Interviewer: The target is a Panacea domain-containing protein from Cyanophyceae, possibly just one domain of it. Its site sets an aromatic-rich helical surface beside loops bearing acidic side chains, so a nanobody has to cover greasy groups while accommodating charge.

The target sequence is MTTITTVTTASQLADYYIRFANDVGSYLSNHKLQKLLYYAQAWYLAFEDTPLFDEDFEAWVHGPTIPALFYEYKEQFDWKPILKEV

The starting nanobody is QVQLVESGGGLVQAGGSLRLSCAASGSISDYGVFGWYRQAPGKERELVAAILSDGSTMYADSVKGRFTISRDNAKNTVYLQMNSLKPEDTAVYYCNFKDLSGYRYYSGYYKYWGKGTPVTVSS

Computed backbone of the complex, before any changes:
């Protein structure tokens, strides 16, 4: 039996994406963030044959979503930019 | 449970074309990645092409412009169109599916492999 430790978490990768975008004068919505996480996981699995992070996606109306992360950034409006200090 | 069955392999002259098919059966999730991999004798298995349910694709540099992956969601079938084939494309080609909505126990995600279909490209 083999336990696989992932390289990162979805929360850590989300934080990286948000900070990178903000640093270059761009901003991410919650929905765009979820899409970037989905692509990152899918392509990492294809190339490395192991998951990049351990969180699961659910099928939501606006696409594949990690619920805990979505609610972390759902404060007022889904289109509101997510801002973090670089 | 998912089963994957490849077909379409065979012997072809350099410069020729082949189309591989991967028929998927069983409980296919809405979220996952289908991939074509190949393994030549004495070499490690390598990714050739991958496709998501939304149609997004990715290719190994060695096959870009020559190979096209596609998916028919209604048939749960994935295709690999291989054009301008070279002797170095000779390998056993495997279909793979990785489920992104899988369990976290032990591996975190279910992985499913087909048995493979051999492709030989002669000069």
């Amino acid at each position: 039996m083999t336990t696989i430790t992932t390289v990162t978490t979805a929360s850590q990768l989300a934080d990286y994406y948000i900070r990178f975008a903000n640093d270059v004068g761009s901003y991410l919505s919650n929905h765009k963030l979820q899409k970037l996480l989905y692509y990152a996981q899918a392509w990492y699995l294809a190339f490395e044959d192991t998951p990049l992070f351990d969180e699961d996606f659910e099928a939501w109306v606006h696409g594949p979503t990690i619920p805990a992360l979505f609610y972390e950034y759902k404060e007022q409006f889904d289109w509101k930019p997510i801002l973090k200090e670089v | 449970q998912v089963q994957l069955v490849e077909s379409g392999g065979g012997l072809v002259q350099a410069g020729g074309s082949l189309r591989l098919s991967c028929a998927a059966s069983g409980s296919i999730s809405d979220y996952g990645v289908f991939g074509w991999y190949r393994q030549a004798p004495g070499k490690e298995r390598e990714l050739v092409a991958a496709i998501l349910s939304d149609g997004s694709t990715m290719y190994a540099d060695s096959v870009k412009g020559r190979f096209t992956i596609s998916r028919d969601n209604a048939k749960n079938t994935v295709y690999l169109q291989m054009n301008s084939l070279k002797p170095e494309d000779t390998a056993v080609y495997y279909c793979n599916f990785k489920d992104l909505s899988g369990y976290r126990y032990y591996s975190g995600y279910y992985k499913y492999w087909g048995k493979g279909t051999p492709v030989t490209v002669s000069s």

What holds them together?

Designer: All structures and binding outcomes here are computed, not measured. Numbering runs sequentially along each chain, without an antibody scheme. The binder's CDR2 covers target Tyr39, Ala42 and Trp43, its framework meets Ala46 and Phe47, and CDR1 reaches Tyr38. CDR3 runs from the helix onto the loops around target Asp49. Each variant is built on, and compared with, the best design so far, called the template.

Interviewer: Does the D54E, Y106R variant retain, exceed or fall short of the template's binding?

Designer: It is predicted to retain it. In CDR2, Glu54 keeps the aspartate's hydrogen bond to target Tyr39 and adds packing, while binder Ser56 leaves target Trp43. In CDR3, Tyr106 only grazes the target and arginine finds no stable partner. The template stays.

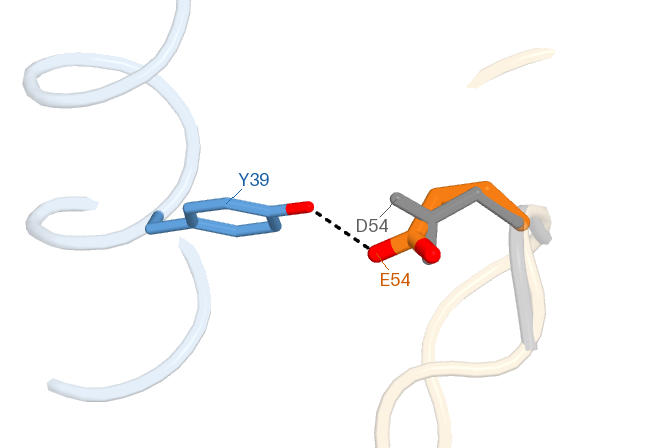
D54E beside target Tyr39, with the old side chain gray, the new one orange and target residues blue. Each close-up shows one of several predicted models, with close polar atoms joined by dashes; the description keeps to bonds found in a majority of the models.

Interviewer: Would L100I with G102S leave binding unaffected?

Designer: Yes, essentially, in the prediction. In CDR3, Ile100 keeps leucine's contacts with target Tyr38, Gln41 and Leu45, trading Ala42 for Phe57. Binder position 102 stays marginal. Neither mutation is kept.

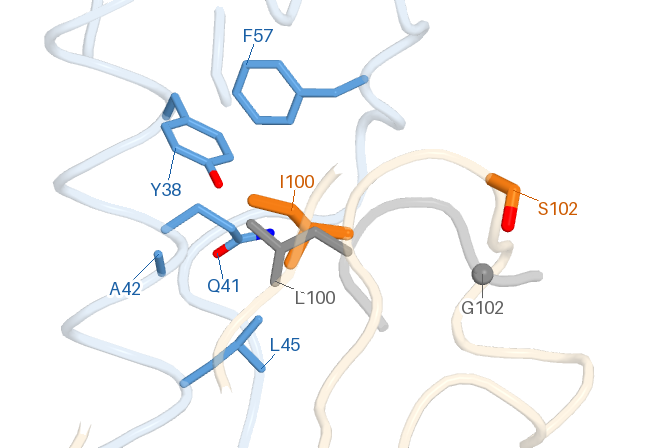
L100I and G102S with target Tyr38, Gln41, Ala42, Leu45 and Phe57.

Interviewer: Does K98N with Y106L reduce binding?

Designer: Yes, predicted binding falls. Lys98 in CDR3 lies against target Leu45 and forms a salt bridge with Asp49. The shorter, neutral asparagine keeps only Leu45. Binder position 106 hardly participates either way, so the lost charge pair is the likelier cause.

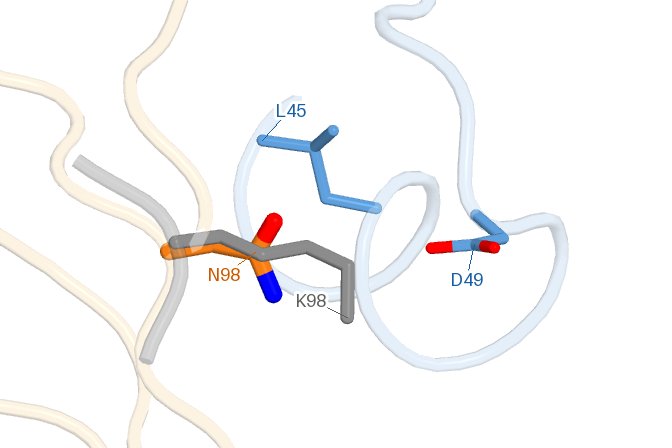
K98N near target Leu45 and Asp49.

Interviewer: Is the L100M, S101E variant worse at binding?

Designer: No, it's predicted to be better, and becomes the template. Binder Met100 keeps all of leucine's partners, adds target Phe57 and forms a backbone hydrogen bond with it. Glu101, like the serine, only brushes that loop, while binder Tyr105 gains target Pro51 and Asp54. CDR3 seems better seated, though neither mutation can be credited alone.

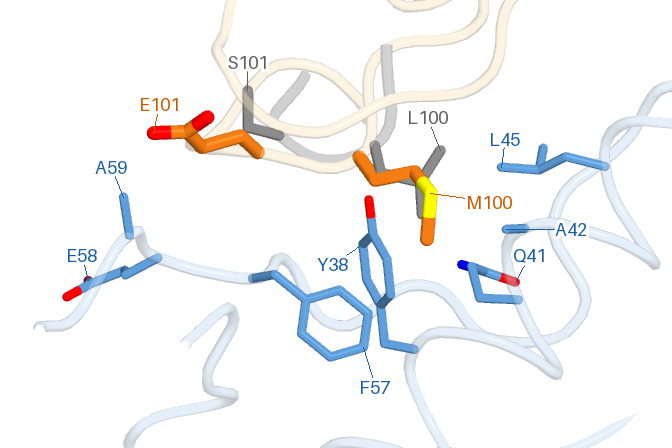
L100M and S101E with target Tyr38, Leu45, Phe57 and their neighbors.

Interviewer: Does G32L with E101W compromise binding?

Designer: Yes, severely, according to the model. Leu32 in CDR1 is as peripheral as the glycine. Binder Trp101 gains a hydrogen bond to target Phe57's backbone, but Met100 loses its own, and binder Tyr105 and Tyr110 lose loop contacts. The added bulk may unsettle CDR3.

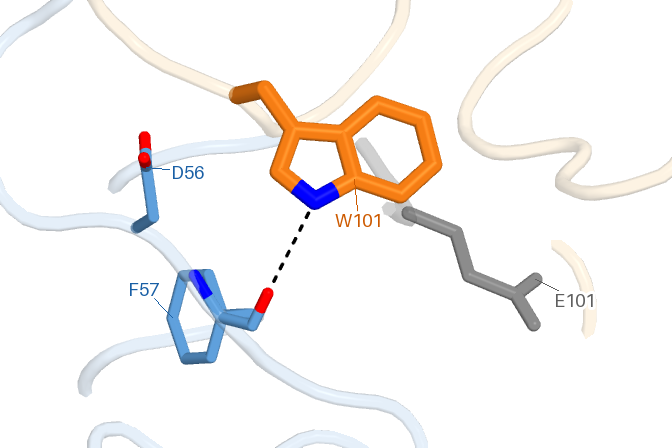
E101W near target Asp56 and Phe57, with the old binder laid onto the new pose.

Interviewer: How does S53G with Y103F compare with the template?

Designer: Predicted binding is retained. Position 53 in CDR2 remains marginal. In CDR3, Phe103 engages where tyrosine hardly did, packing on target Gln41 and Pro51 and making a backbone hydrogen bond to Asp56. Binder Tyr105 loses target Asp54, perhaps offsetting that. The template stays.

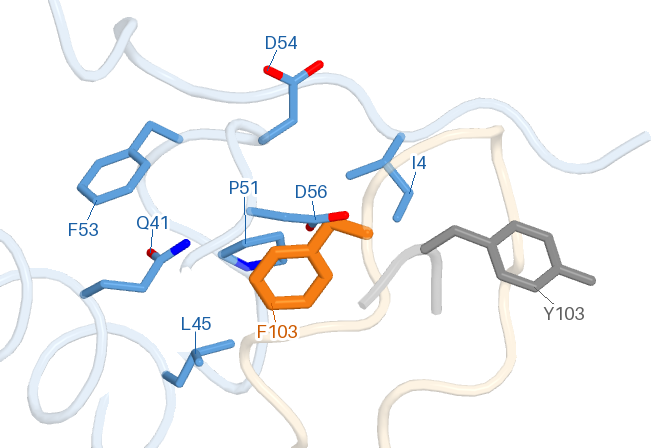
Y103F near target Gln41, Pro51 and Asp56, with the old binder laid onto the new pose.

Interviewer: Would L52R with T57I leave binding unchanged?

Designer: No, predicted binding drops sharply, and the model cannot place the binder reliably. In the template, CDR2's Leu52 sits against target Tyr39, Ala42 and Trp43, whereas binder Thr57 only skims Trp43. A long, charged arginine plausibly suits that hydrophobic patch poorly.

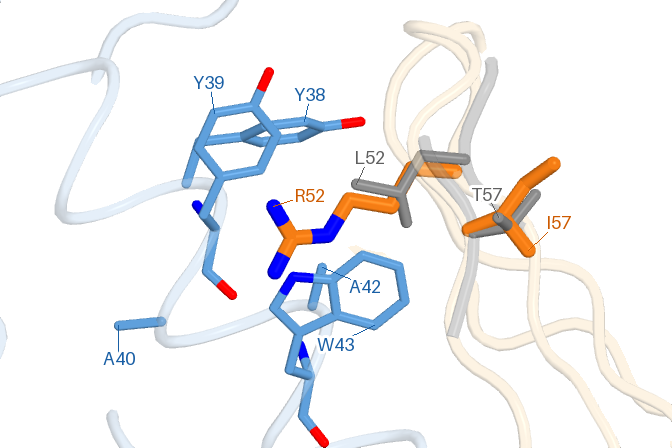
L52R and T57I near target Tyr39, Ala42 and Trp43, with the variant laid onto the earlier pose.

Interviewer: Do G32P and V33I weaken binding?

Designer: Yes, the model expects so. Binder Pro32 stays peripheral, while Ile33 contacts target Ala42 in place of valine's Leu45. Binder Arg104 gains a salt bridge to target Asp54, but Met100 loses its backbone bond. A stiffer, bulkier CDR1 may disturb the adjacent CDR3.

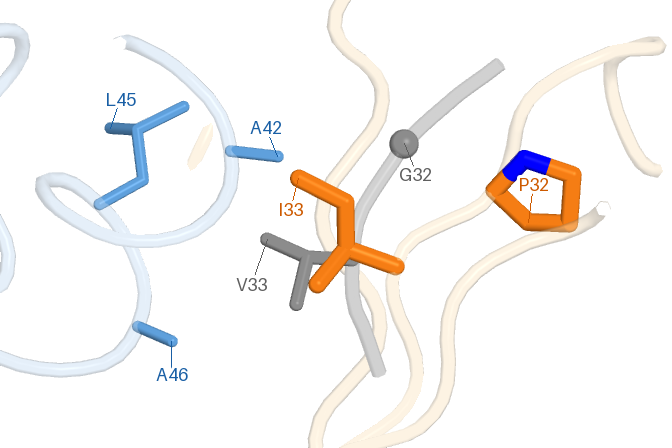
V33I and G32P near target Ala42, Leu45 and Ala46.

Interviewer: Is V33L with K111N a poorer binder than the template?

Designer: Yes, it's predicted to be worse. Binder Leu33 shifts from target Leu45 to Ala42 and Ala46. In CDR3, Asn111 still hydrogen-bonds to target Asp49 but cannot form lysine's salt bridge. Met100's backbone bond and Tyr105's packing also disappear from the binder. Either mutation could be responsible.

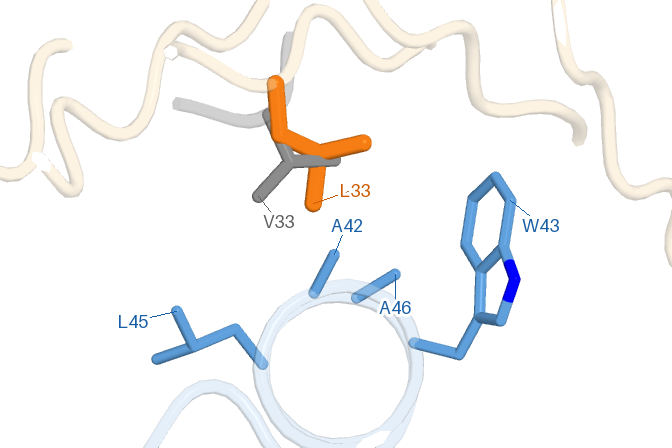
V33L near target Ala42, Trp43, Leu45 and Ala46.

Interviewer: Does D54Q with G102S compromise binding?

Designer: No, it matches the template in the prediction. Binder Gln54 hydrogen-bonds to target Tyr38 as well as Tyr39, so a negative charge looks unnecessary there. Ser102 loses glycine's backbone bond to target Phe57, and binder Tyr103 takes over Tyr105's packing. Neither mutation is kept.

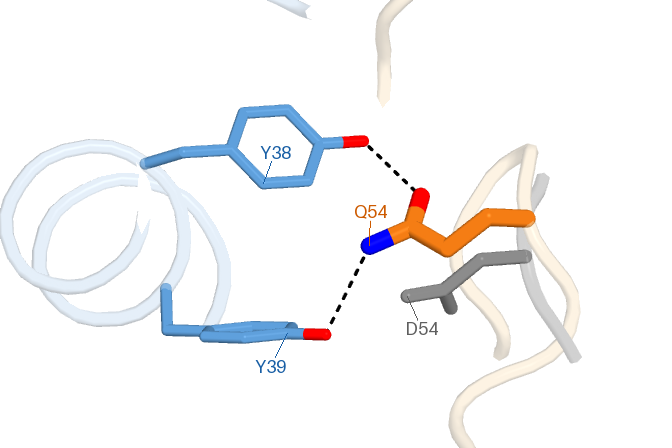
D54Q beside target Tyr38 and Tyr39.

Interviewer: Does L52W with K98F retain, exceed or fall short of the template's binding?

Designer: It is predicted to fall far short, with no trustworthy arrangement of the complex. Tryptophan may be too large for binder Leu52's place against the helix, and phenylalanine cannot replace Lys98's charge pairing with target Asp49. Their effects can't be separated.

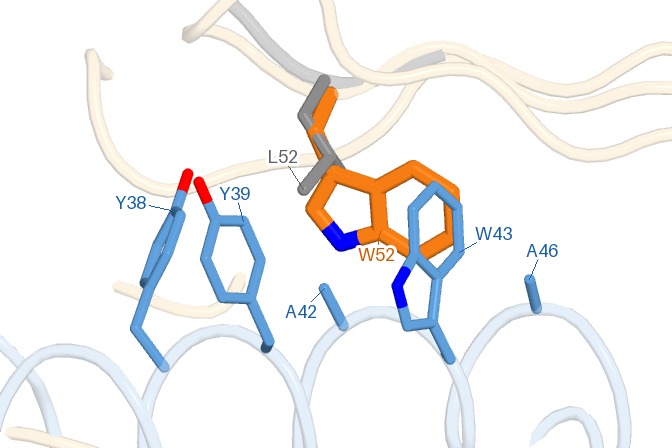
L52W near target Tyr39, Ala42 and Trp43, with the variant laid onto the earlier pose.

Interviewer: Would Y103V with R104K leave binding unaffected?

Designer: No, predicted binding rises, making this the template. Both old CDR3 residues merely brush target Asp56. Now Val103 packs on target Pro51 and Asp54, and Lys104 on Asp54. Both, along with binder Tyr105, make backbone hydrogen bonds to target Asp56, though Tyr105 gives up its packing. Smaller side chains may let the loop settle closer.

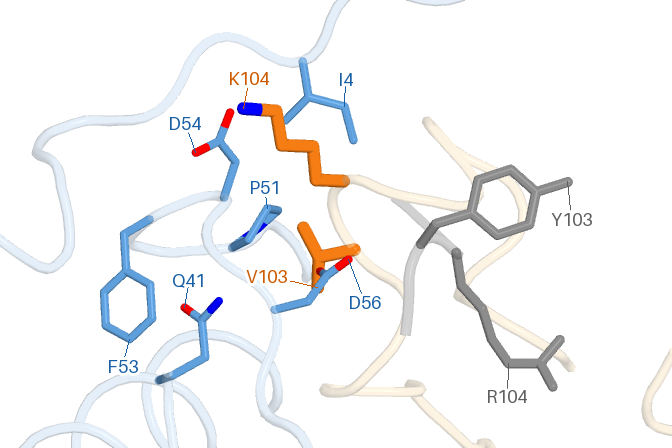
Y103V and R104K near target Pro51, Asp54 and Asp56, with the old binder laid onto the new pose.

Interviewer: Does L52E with K98W reduce binding?

Designer: Yes, greatly, in the model. Binder Glu52 hydrogen-bonds to target Tyr38 but loses leucine's packing on Tyr38 and Ala42. Binder Trp98 makes hydrogen bonds to target Leu45 and Asp49, yet the salt bridge is gone. The new bonds probably cannot repay that loss and the cost of putting a carboxylate on a greasy surface.

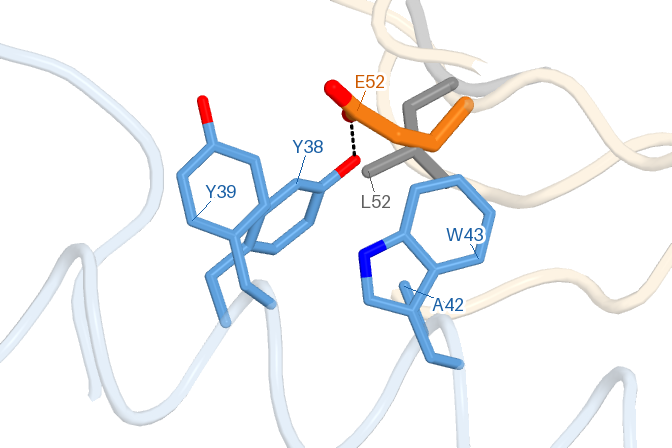
L52E with target Tyr38, Tyr39, Ala42 and Trp43.

Interviewer: Is the S56M, M58I variant worse at binding?

Designer: No, they're predicted to be comparable. In CDR2, Met56 adds target Tyr39 to serine's Trp43 contact, and Ile58 covers Trp43 and Phe47 as methionine does. Binder Ala50 loses target Trp43. The extra hydrophobic surface brings no evident gain, so the template stays.

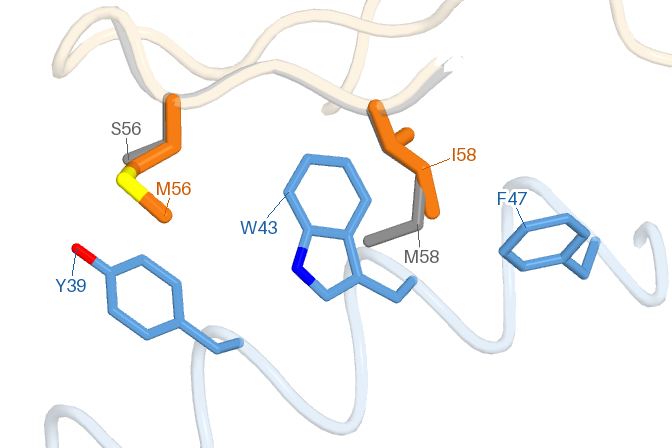
M58I and S56M against target Tyr39, Trp43 and Phe47.

Interviewer: Does K98R with S107P compromise binding?

Designer: Yes, heavily, by prediction. Binder Arg98 keeps the salt bridge to target Asp49 but loses lysine's packing on it. Pro107 settles on target Ile4, which serine only grazes, while binder Met100 loses its backbone bond. Arginine's shape or proline's rigidity may distort CDR3, so preserving the charge is no guarantee.

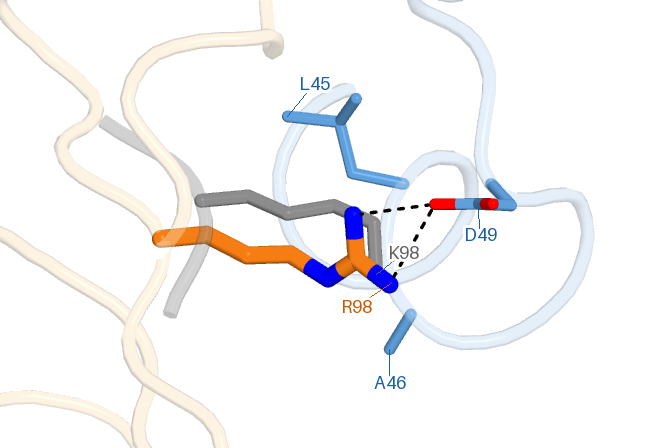
K98R near target Leu45, Ala46 and Asp49.

Interviewer: Where does Y31G with M100Y stand against the template?

Designer: It falls far short in the prediction, and no convincing complex emerges. Glycine removes the CDR1 side chain covering target Tyr38, Ala59 and Pro64. Tyrosine puts a rigid ring where binder Met100 fits among target Tyr38, Leu45 and Phe57. Lost packing, crowding or both could explain it.

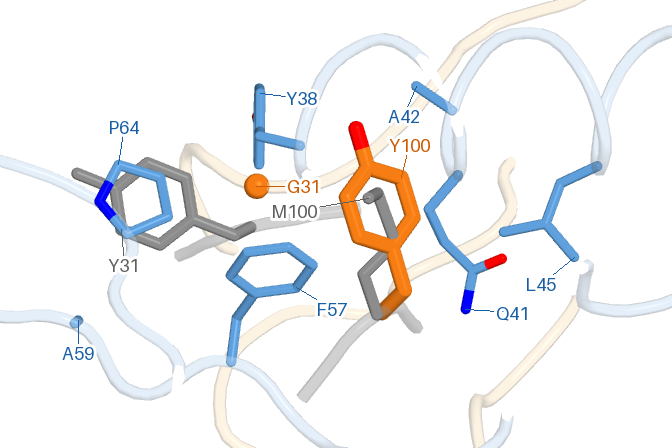
M100Y and Y31G near target Tyr38, Leu45, Phe57, Ala59 and Pro64.

Interviewer: Would D54N with S56P leave binding unaffected?

Designer: Yes, the model sees little change. Binder Asn54 hydrogen-bonds to target Tyr39 and now Tyr38, while Pro56 adds Tyr39 to serine's Trp43 contact. Binder Ala50 loses target Trp43. This edge of CDR2 seems permissive, and the template stays.

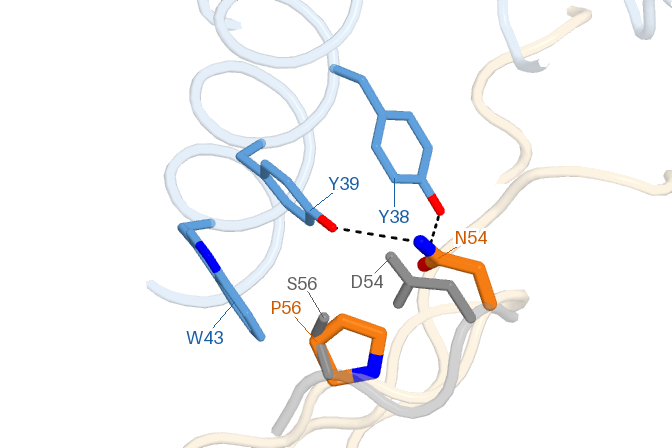
D54N and S56P beside target Tyr38, Tyr39 and Trp43.

Interviewer: Does Y31I with M58N reduce binding?

Designer: No, it increases predicted binding and becomes the template. Binder Ile31 keeps target Tyr38, Ala59 and Pro64, exchanging Gly63 for Phe57 and Glu58. Binder Asn58 preserves methionine's contacts with target Trp43 and Phe47. A snugger CDR1 is a plausible reason, though neither mutation is isolated.

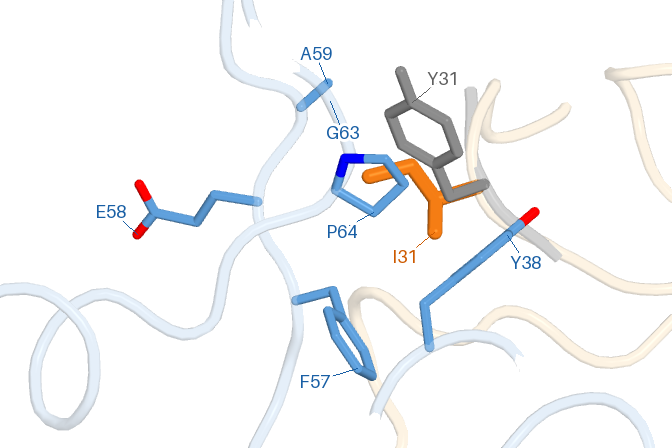
Y31I with target Tyr38, Phe57, Glu58, Ala59, Gly63 and Pro64.

Interviewer: Is the M100I, K104R variant worse at binding?

Designer: No, the predictions are comparable. Binder Ile100 reproduces methionine's contacts, backbone bond included, so methionine itself seems inessential. Arg104 keeps lysine's backbone bond to target Asp56 and adds a salt bridge to Asp54. The contacts don't explain why that brings no gain. The template stays.

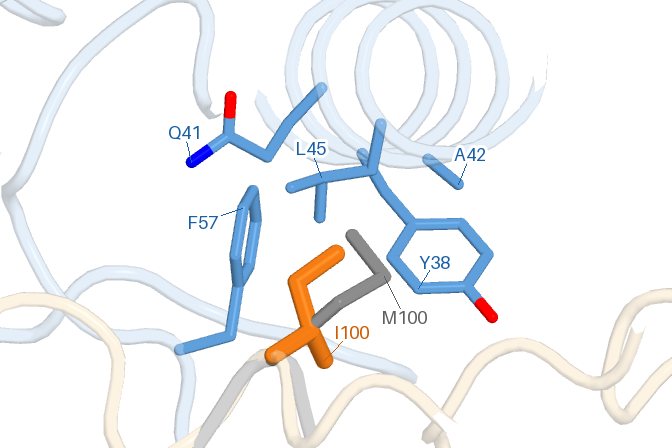
M100I among target Tyr38, Gln41, Ala42, Leu45 and Phe57.

Interviewer: Which design is best overall?

Designer: The one carrying Y31I, M58N, L100M, S101E, Y103V and R104K. It is predicted to bind far better than the start, with a confidently modelled interface.

Its sequence is QVQLVESGGGLVQAGGSLRLSCAASGSISDIGVFGWYRQAPGKERELVAAILSDGSTNYADSVKGRFTISRDNAKNTVYLQMNSLKPEDTAVYYCNFKDMEGVKYYSGYYKYWGKGTPVTVSS

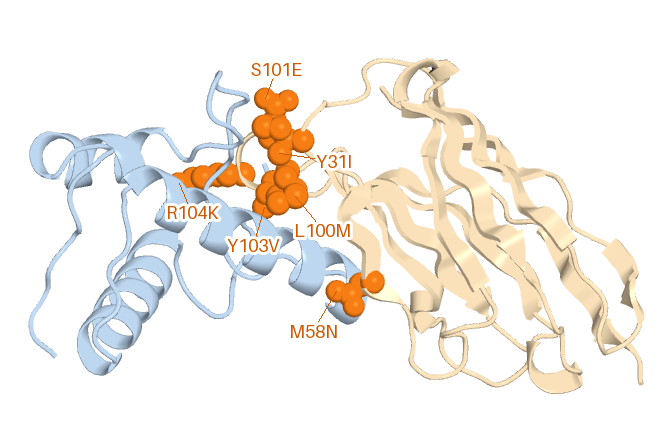
The whole final complex, target pale blue and binder pale orange, with side chains that differ from the start as orange spheres.

Interviewer: What does this target want from a binder?

Designer: The predictions favor medium-sized aliphatic side chains against the target's helix and adjoining loop: binder Leu52 on Tyr39, Ala42 and Trp43, methionine or isoleucine at 100 among Tyr38, Leu45 and Phe57, and Ile31 near Ala59 and Pro64. Binder Tyr37 and Leu47 provide framework support at target Ala46 and Phe47.

On the acidic side, they favor binder Lys98 and Lys111 paired with target Asp49, and a CDR3 with Val103 whose backbone bonds to target Phe57 and Asp56. Binder position 54 accepts acids or amides that hydrogen-bond to target Tyr39, while 56 and 58 tolerate variety.

Because mutations come in pairs, individual blame is uncertain. Still, the predictions argue against charge or great bulk at binder position 52, replacing either lysine at target Asp49, enlarging binder residues 32 and 33, stripping the side chain from 31, and large rings at 100 or 101.